Substitutions in a minibinder against a bacterial aspartate kinase

The starting design was a 64-residue minibinder that lay along a strand of its target, a bacterial aspartate kinase. Every structure and binding effect described here was computed, and none was measured.

Target sequence: MSGKIECGGLTRRENLVLVELRGFAPLAGHRRNVLKRFGDYAIPLCYLTVGWDADDAENLSICLSRADLERAEPLLAMLSTEIAPRRVVTWHPVTILTVYGPHFLERYGLANEFIATLADHRLTVLSICSSVNSVSFVVHERDVETTVHALSERFNWPD

Starting design: MIYELRRTVKTLSELGDVLDAFIDEVLEEVDDPSDYQVSVDFDPSDGFQKVEIAGVSRSDLRRR

Backbone model:
């Protein structure tokens, strides 16, 4: 028996850009404005997280295709001015790795097990989110194969 | 705790409305917003953006 944790699948979404808008005023409609402007520019998103710092400042992380980055650059400049975040960080190329589990509802600590596995291999996780049925990681695209290999030592999935 | 909503939206502006309402409900229920993260999972299918919106405690992500 391998002792590996059984998962329902692993998917990859490659050739992406991660943009973080960090430390902006909450409740000022900024997150809706970001979404509206990306919609107006017809730029699809494939990842979105919202979080808050201890001082209640808001943080937004998004992923878009690297093919759309040039079109997005004037939009991001405009948003940086309008929102006045403390920090804007852009990473590319990045990949979203998503692990699905039939049993994620029953294991609230599963994301921690993924994080610990990657830390043991000194792999950088740029962003992470979890739902009841999945955990998604954003990693540098150059690290994808090493990351998948590291995860396969602890986790098992079809395909 | 974990809060979840599934919707089909046609535009990112519509997603923004749904997301704002979801976040308002989550933040009314929690003691410390900084312990929570809200995320949207996008289905890459054409035509409609199927979305799953989840609010998850960071403590639950790093659990014991």
């Amino acid at each position: 028996m391998s002792g590996k944790i059984e998962c329902g699948g692993l998917t990859r979404r490659e050739n992406l850009v991660l943009v973080e808008l960090r430390g902006f005023a909450p409740l000022a409609g900024h997150r809706r404005n970001v979404l509206k402007r990306f919609g107006d520019y017809a730029i699809p998103l494939c990842y979105l997280t919202v979080g808050w710092d201890a001082d209640d400042a808001e943080n937004l992380s998004i992923c878009l295709s690297r093919a759309d980055l040039e079109r997005a650059e004037p939009l991001l400049a405009m948003l940086s001015t309008e929102i006045a975040p403390r920090r804007v960080v852009t990473w590319h190329p990045v990949t979203i790795l998503t692990v699905y589990g039939p049993h994620f509802l029953e294991r609230y600590g599963l994301a921690n097990e993924f994080i610990a596995t990657l830390a043991d291999h000194r792999l950088t996780v740029l962003s992470i989110c979890s739902s009841v049925n999945s955990v998604s990681f954003v990693v540098h695209e150059r690290d994808v194969e090493t990351t998948v290999h590291a995860l396969s030592e602890r986790f098992n999935w079809p395909d | 705790m974990i809060y979840e909503l599934r919707r089909t939206v046609k535009t990112l502006s519509e997603l923004g409305d749904v997301l704002d309402a979801f976040i308002d409900e989550v933040l009314e229920e929690v003691d410390d917003p900084s312990d929570y993260q809200v995320s949207v999972d996008f289905d890459p299918s054409d035509g409609f953006q199927k979305v799953e919106i989840a609010g998850v405690s960071r403590s639950d992500l790093r659990r014991r």

The binder's second strand paired with the target's through backbone hydrogen bonds, from binder V38 to target V50 and binder V40 to target L48. On the binder's helix, L12 sat against target L35, F38, G39 and L45, while D17 and D20 formed salt bridges with the target's R31/R32 pair. Binder I23, L27, P33 and V38 gathered around target W52. Each candidate was built on the running best and compared with it.

Against the target, the L19Y/P33A candidate was predicted to perform far worse than the starting design. Binder L19, in the helix, had grazed target R31, L35, L48 and V50, and loop residue P33 had rested on target W52. No reliable pose emerged. Tyrosine may have crowded the space beside the helix, or alanine may have loosened the loop.

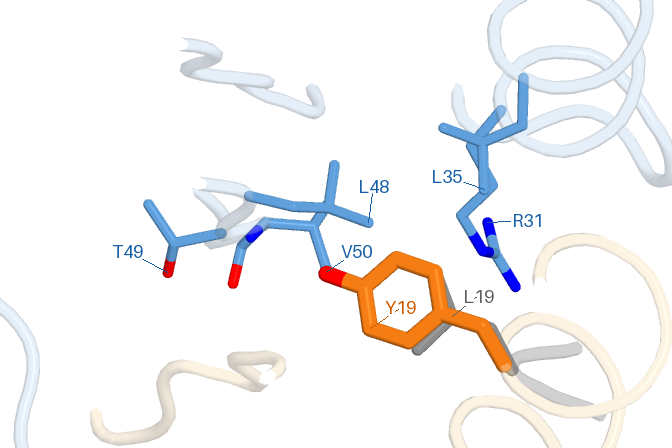
L19Y near target R31, L35, L48 and V50, with the old side chain gray, the new one orange and target residues blue. Here and below, any dashes link polar atoms that lie close in one sampled model; the text follows the consensus of the predictions, so the two can differ.

With S34E and Q37Y adopted, the binder was expected to bind more loosely. In the loop, E34 kept the serine's contact with target D53 and added a hydrogen bond to the backbone of target A54. On the second strand, Y37 lay against target I128 and C129 but gave up the glutamine's contact with target T49 and its hydrogen bond to the I128 backbone. Binder P33 also left target W52. These losses plausibly outweighed the new bond.

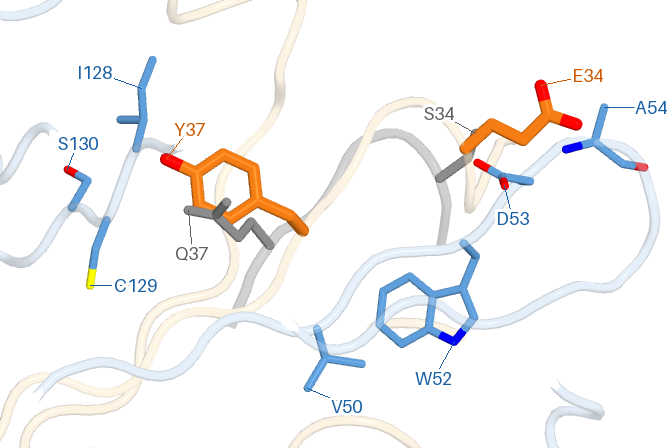
S34E and Q37Y with target W52, D53, A54, I128 and C129.

After L19I and I23L, the model showed a large loss in affinity. Binder I23 had fitted against target R31, V50 and W52, one helical turn from L19, and the variant could not be placed with confidence. Both substitutions preserved size and hydrophobicity, which suggested that side-chain shape mattered at one or both positions.

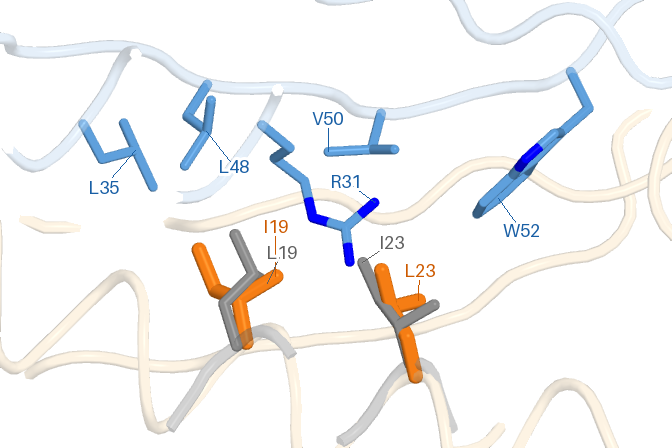
L19I and I23L with target R31, L35, L48, V50 and W52.

For V40I with R63Y, predicted binding was weaker. Binder I40 retained the valine's backbone pairing and packing with target L48. Near the binder's C-terminus, Y63 exchanged the arginine's contact with target Y108 for I115 and A116, and binder Q37 lost target C129. The contacts did not single out a cause.

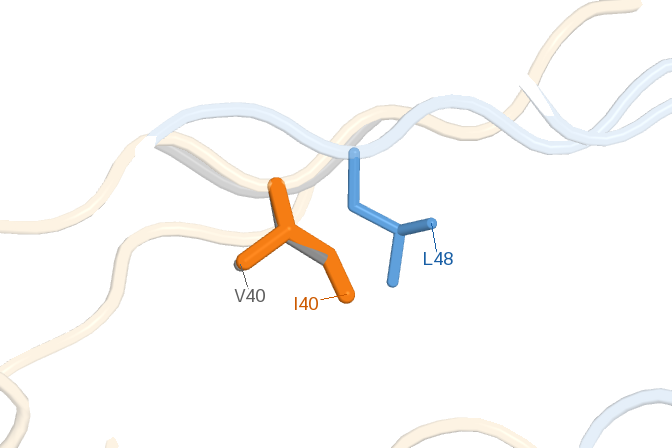
V40I beside target L48.

Under L27Q and R62E, computed binding was essentially unaffected. Helix residue Q27 only brushed target W52, where leucine had packed, and E62 stayed as marginal to target N112 as the arginine. Binder P44 gained target R13, while binder P33 and Q37 lost target W52 and C129, respectively. These contacts at the edge of the site appeared to tolerate some rearrangement.

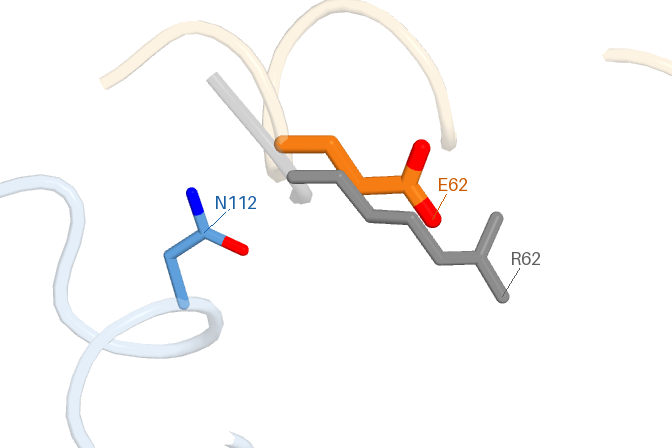
R62E beside target N112.

The P33R/R58K form was predicted to perform on a par with the running best. Binder R33 maintained the proline's contact with target W52 and added a salt bridge to target D56, perhaps too exposed to contribute much. Loop residue K58, like the arginine, only skimmed target W52, and binder Q37 lost target C129.

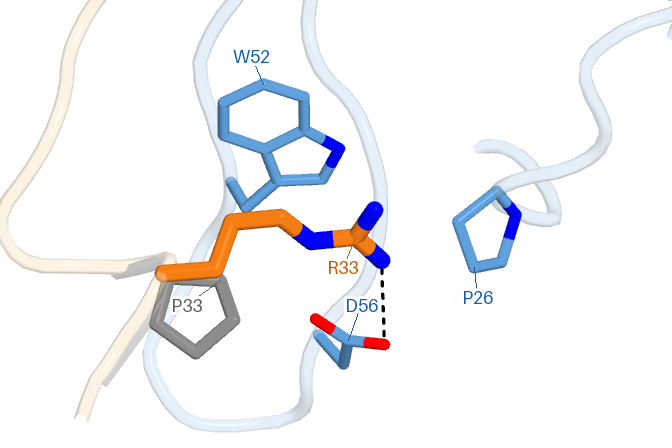
P33R with target P26, W52 and D56.

Once R62I was introduced, the binder was expected to bind much as before. Neither side chain made more than glancing contact with target N112, so the isoleucine presumably had little surface to bury. Binder R64 gained target Y108, while binder Q37 lost target C129.

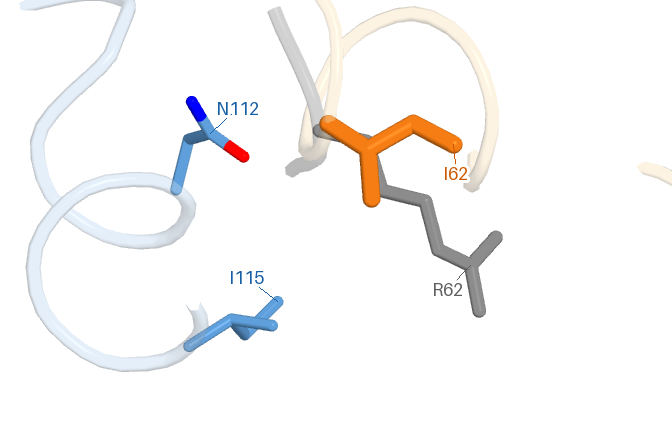
R62I with target N112 and I115.

D60E brought a predicted gain in affinity and became the running best. Binder D60, in the C-terminal loop, had grazed target Y108, whereas the longer E60 held no persistent target contact. The contacts did not explain the gain, although an effect on the loop's conformation was possible.

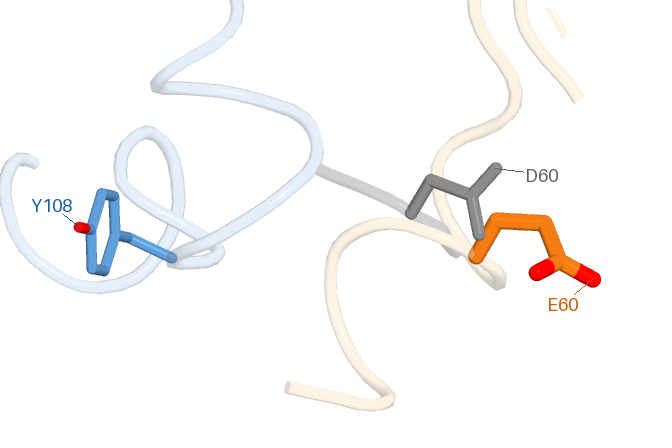
D60E near target Y108.

As for D41I with F42I, the model indicated tighter binding, and both were carried forward. On the second strand, binder D41 had by now only a faint contact with target R13, and I41 instead packed against target Y47. Binder I42 lost the phenylalanine's contacts with target Y47 and L48, but kept L45, C46 and the backbone bond to R13, and added backbone pairing with C46. Elsewhere, binder E4 and E52 engaged target V132 and S131, while binder Q37 and L61 lost target C129 and L105. Isoleucine favors strands, so the pair may have stabilized the longer pairing.

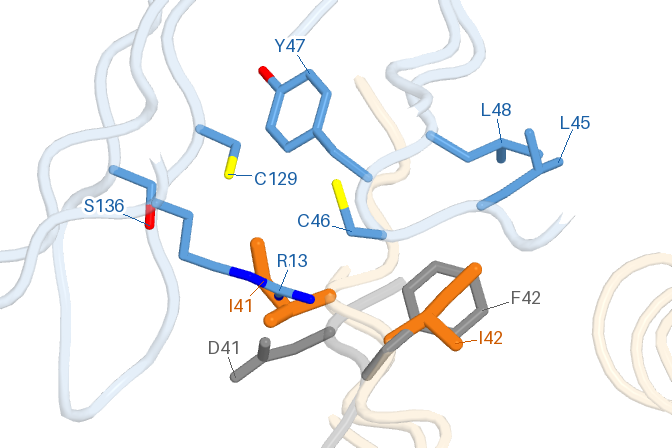
D41I and F42I with target R13, L45, C46, Y47 and L48.

Under R6L and V38N, predicted binding was far worse. Binder R6, on the first strand, had only brushed target N133, whereas binder V38 had paired with target V50 and leaned on W52. The variant yielded no dependable pose. A polar asparagine at that hydrophobic strand position was the likelier cause, though it was not tested alone.

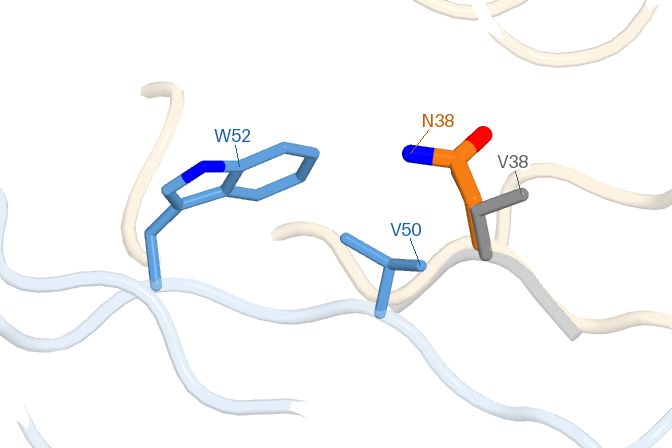
V38N with target V50 and W52.

Against the target, the I42V/L61Q form was computed to perform worse than the running best. The shorter V42 still paired with target C46 but lost target L45 and the backbone bond to R13. Loop residue Q61 turned the leucine's light contacts into hydrogen bonds with target G109 and S130 and packing against A111. Those additions apparently did not offset the losses on the strand.

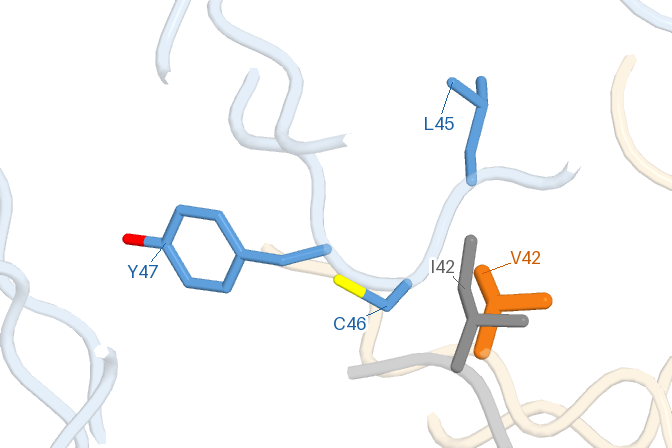
I42V with target L45, C46 and Y47.

With I41L and R64N in place, the binder was expected to bind about as before. Binder L41 kept target Y47 and also reached C129, suggesting that either hydrophobic isomer suited the position. Terminal N64 gave up the arginine's contact with target Y108 and backbone bond to G109, and merely grazed N112.

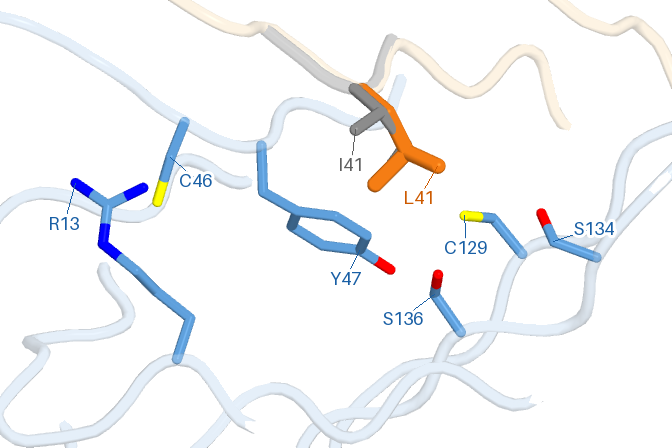
I41L with target R13, C46, Y47 and C129.

After L19T and Q37M, predicted affinity fell sharply. Binder T19 lacked even the leucine's light target contacts. Binder M37 lay against target T49 and C129 but could not make the glutamine's hydrogen bond to the I128 backbone, and binder L61 gained target A111. Every replacement of L19 had accompanied a large loss, hinting that leucine helped seat the helix, although each came with a second substitution.

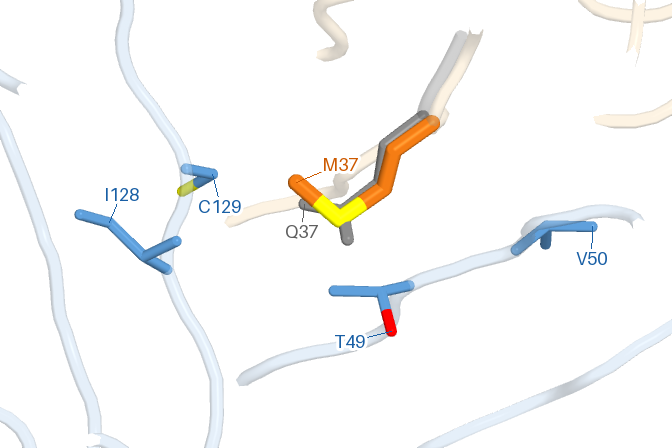
Q37M with target T49, V50, I128 and C129.

For R58K with R62G, modelled binding was tighter, and the candidate became the running best. Binder K58 hydrogen-bonded to the backbone of target W52, where the arginine had no lasting contact, and the G62 backbone bonded to target N112. Binder L61 and R63 settled against target C129 and I128, while binder R64 left target Y108. Glycine's flexibility may have let the tail reposition, since glutamate and isoleucine had brought no gain there, but neither substitution was isolated.

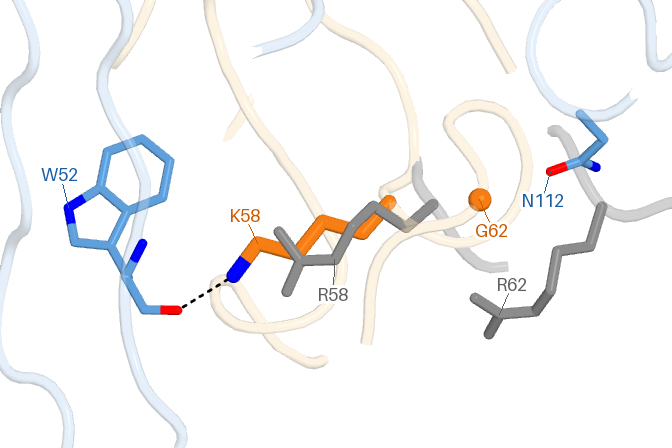
R58K and R62G with target W52 and N112, the old binder laid onto the new pose.

Under L12Q and I23A, computed binding was much worse. Binder Q12 hydrogen-bonded to the backbone of target L35, I43 and L45 but lost F38, and the small A23 no longer reached target V50. Binder L19 and D20 gained contacts, while binder E52, K58 and L61 lost theirs with target S131, W52 and C129. The new polar bonds seemed a poor exchange for hydrophobic packing along the helix.

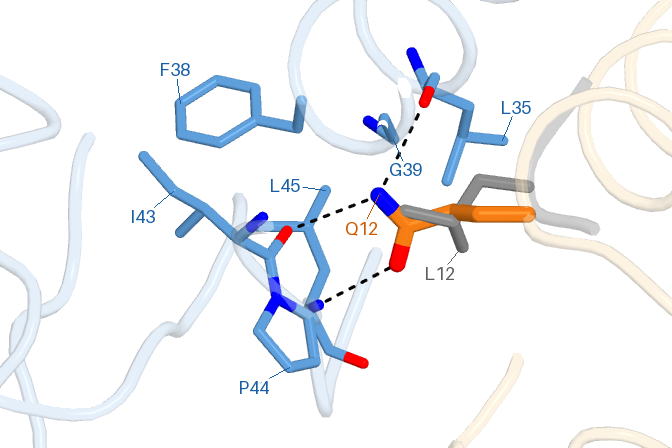
L12Q with target L35, F38, G39, I43 and L45.

The D17E/S34R form was predicted to perform about as well as the running best. Binder E17 lost the aspartate's salt bridge to target R32, and binder A54 lost target S131. Binder R34 extended the serine's contact with target D53 to W52 and A54. Either the changes offset each other or none mattered much.

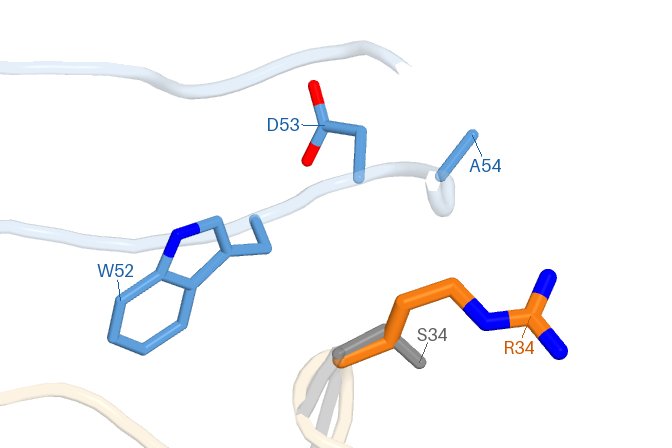
S34R with target W52, D53 and A54.

Once E4A and V38A were adopted, the binder was expected to bind more loosely. On the first strand, A4 lost the glutamate's packing and hydrogen bond with target V132. Binder A38 still paired with target V50 but no longer reached W52, while binder D20 gained packing against target R32. As with V38N, losing valine's hydrophobic bulk was a plausible cause.

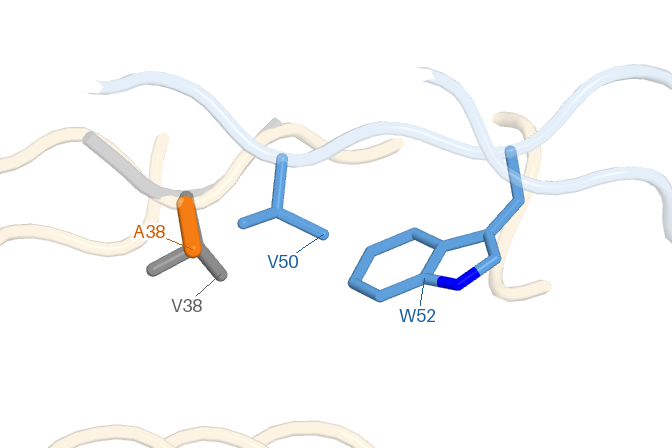
V38A with target V50 and W52.

After E4S and D17E, the model showed parity in affinity with the running best. Binder S4 and E17 only skimmed target V132 and R32, giving up the hydrogen bond and salt bridge, and binder A54 lost target S131. Those polar contacts thus appeared dispensable, which pointed toward V38A as the source of the preceding loss.

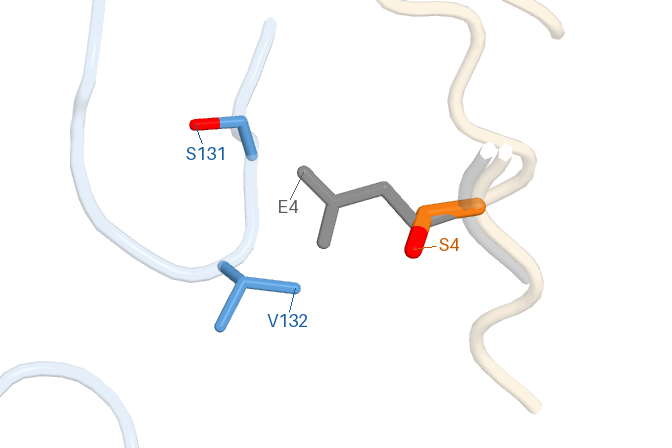
E4S with target S131 and V132.

As for S34R alone, predicted binding matched the running best. The arginine again spread from target D53 to W52 and A54 without benefit, suggesting that D17E had also been close to neutral in their shared candidate.

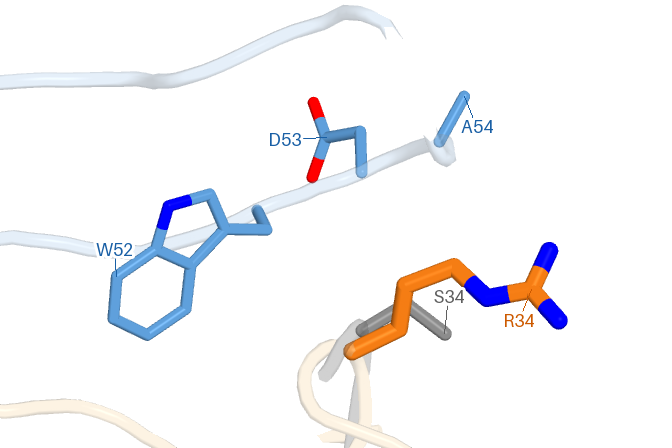
S34R with target W52, D53 and A54.

The overall best design carried D41I, F42I, R58K, D60E and R62G. It was predicted to bind far better than the starting design, with a confidently modelled interface.

Final design: MIYELRRTVKTLSELGDVLDAFIDEVLEEVDDPSDYQVSVIIDPSDGFQKVEIAGVSKSELGRR

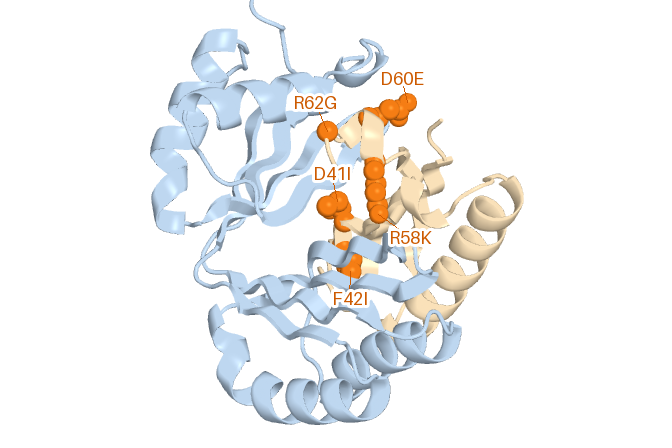
The final complex, with the target pale blue, the binder pale orange and the side chains that differ from the start as orange spheres.

Overall, the predictions favored a binder strand paired with target C46, L48 and V50, with valine at binder positions 38 and 40, isoleucine or leucine at 41 against target Y47, and isoleucine at 42 against target L45. They favored keeping hydrophobic L12, L19 and I23 on the binder's helix, and binder Q37 for its hydrogen bond to target I128. The preferred tail had K58, E60 and G62, while binder positions 4, 17, 27, 33 and 64 tolerated some change. They disfavored smaller, polar or reshaped side chains at the hydrophobic positions along the strand and helix center, and extra peripheral contacts brought no dependable gain. Because most substitutions were paired, these preferences remained largely inferences.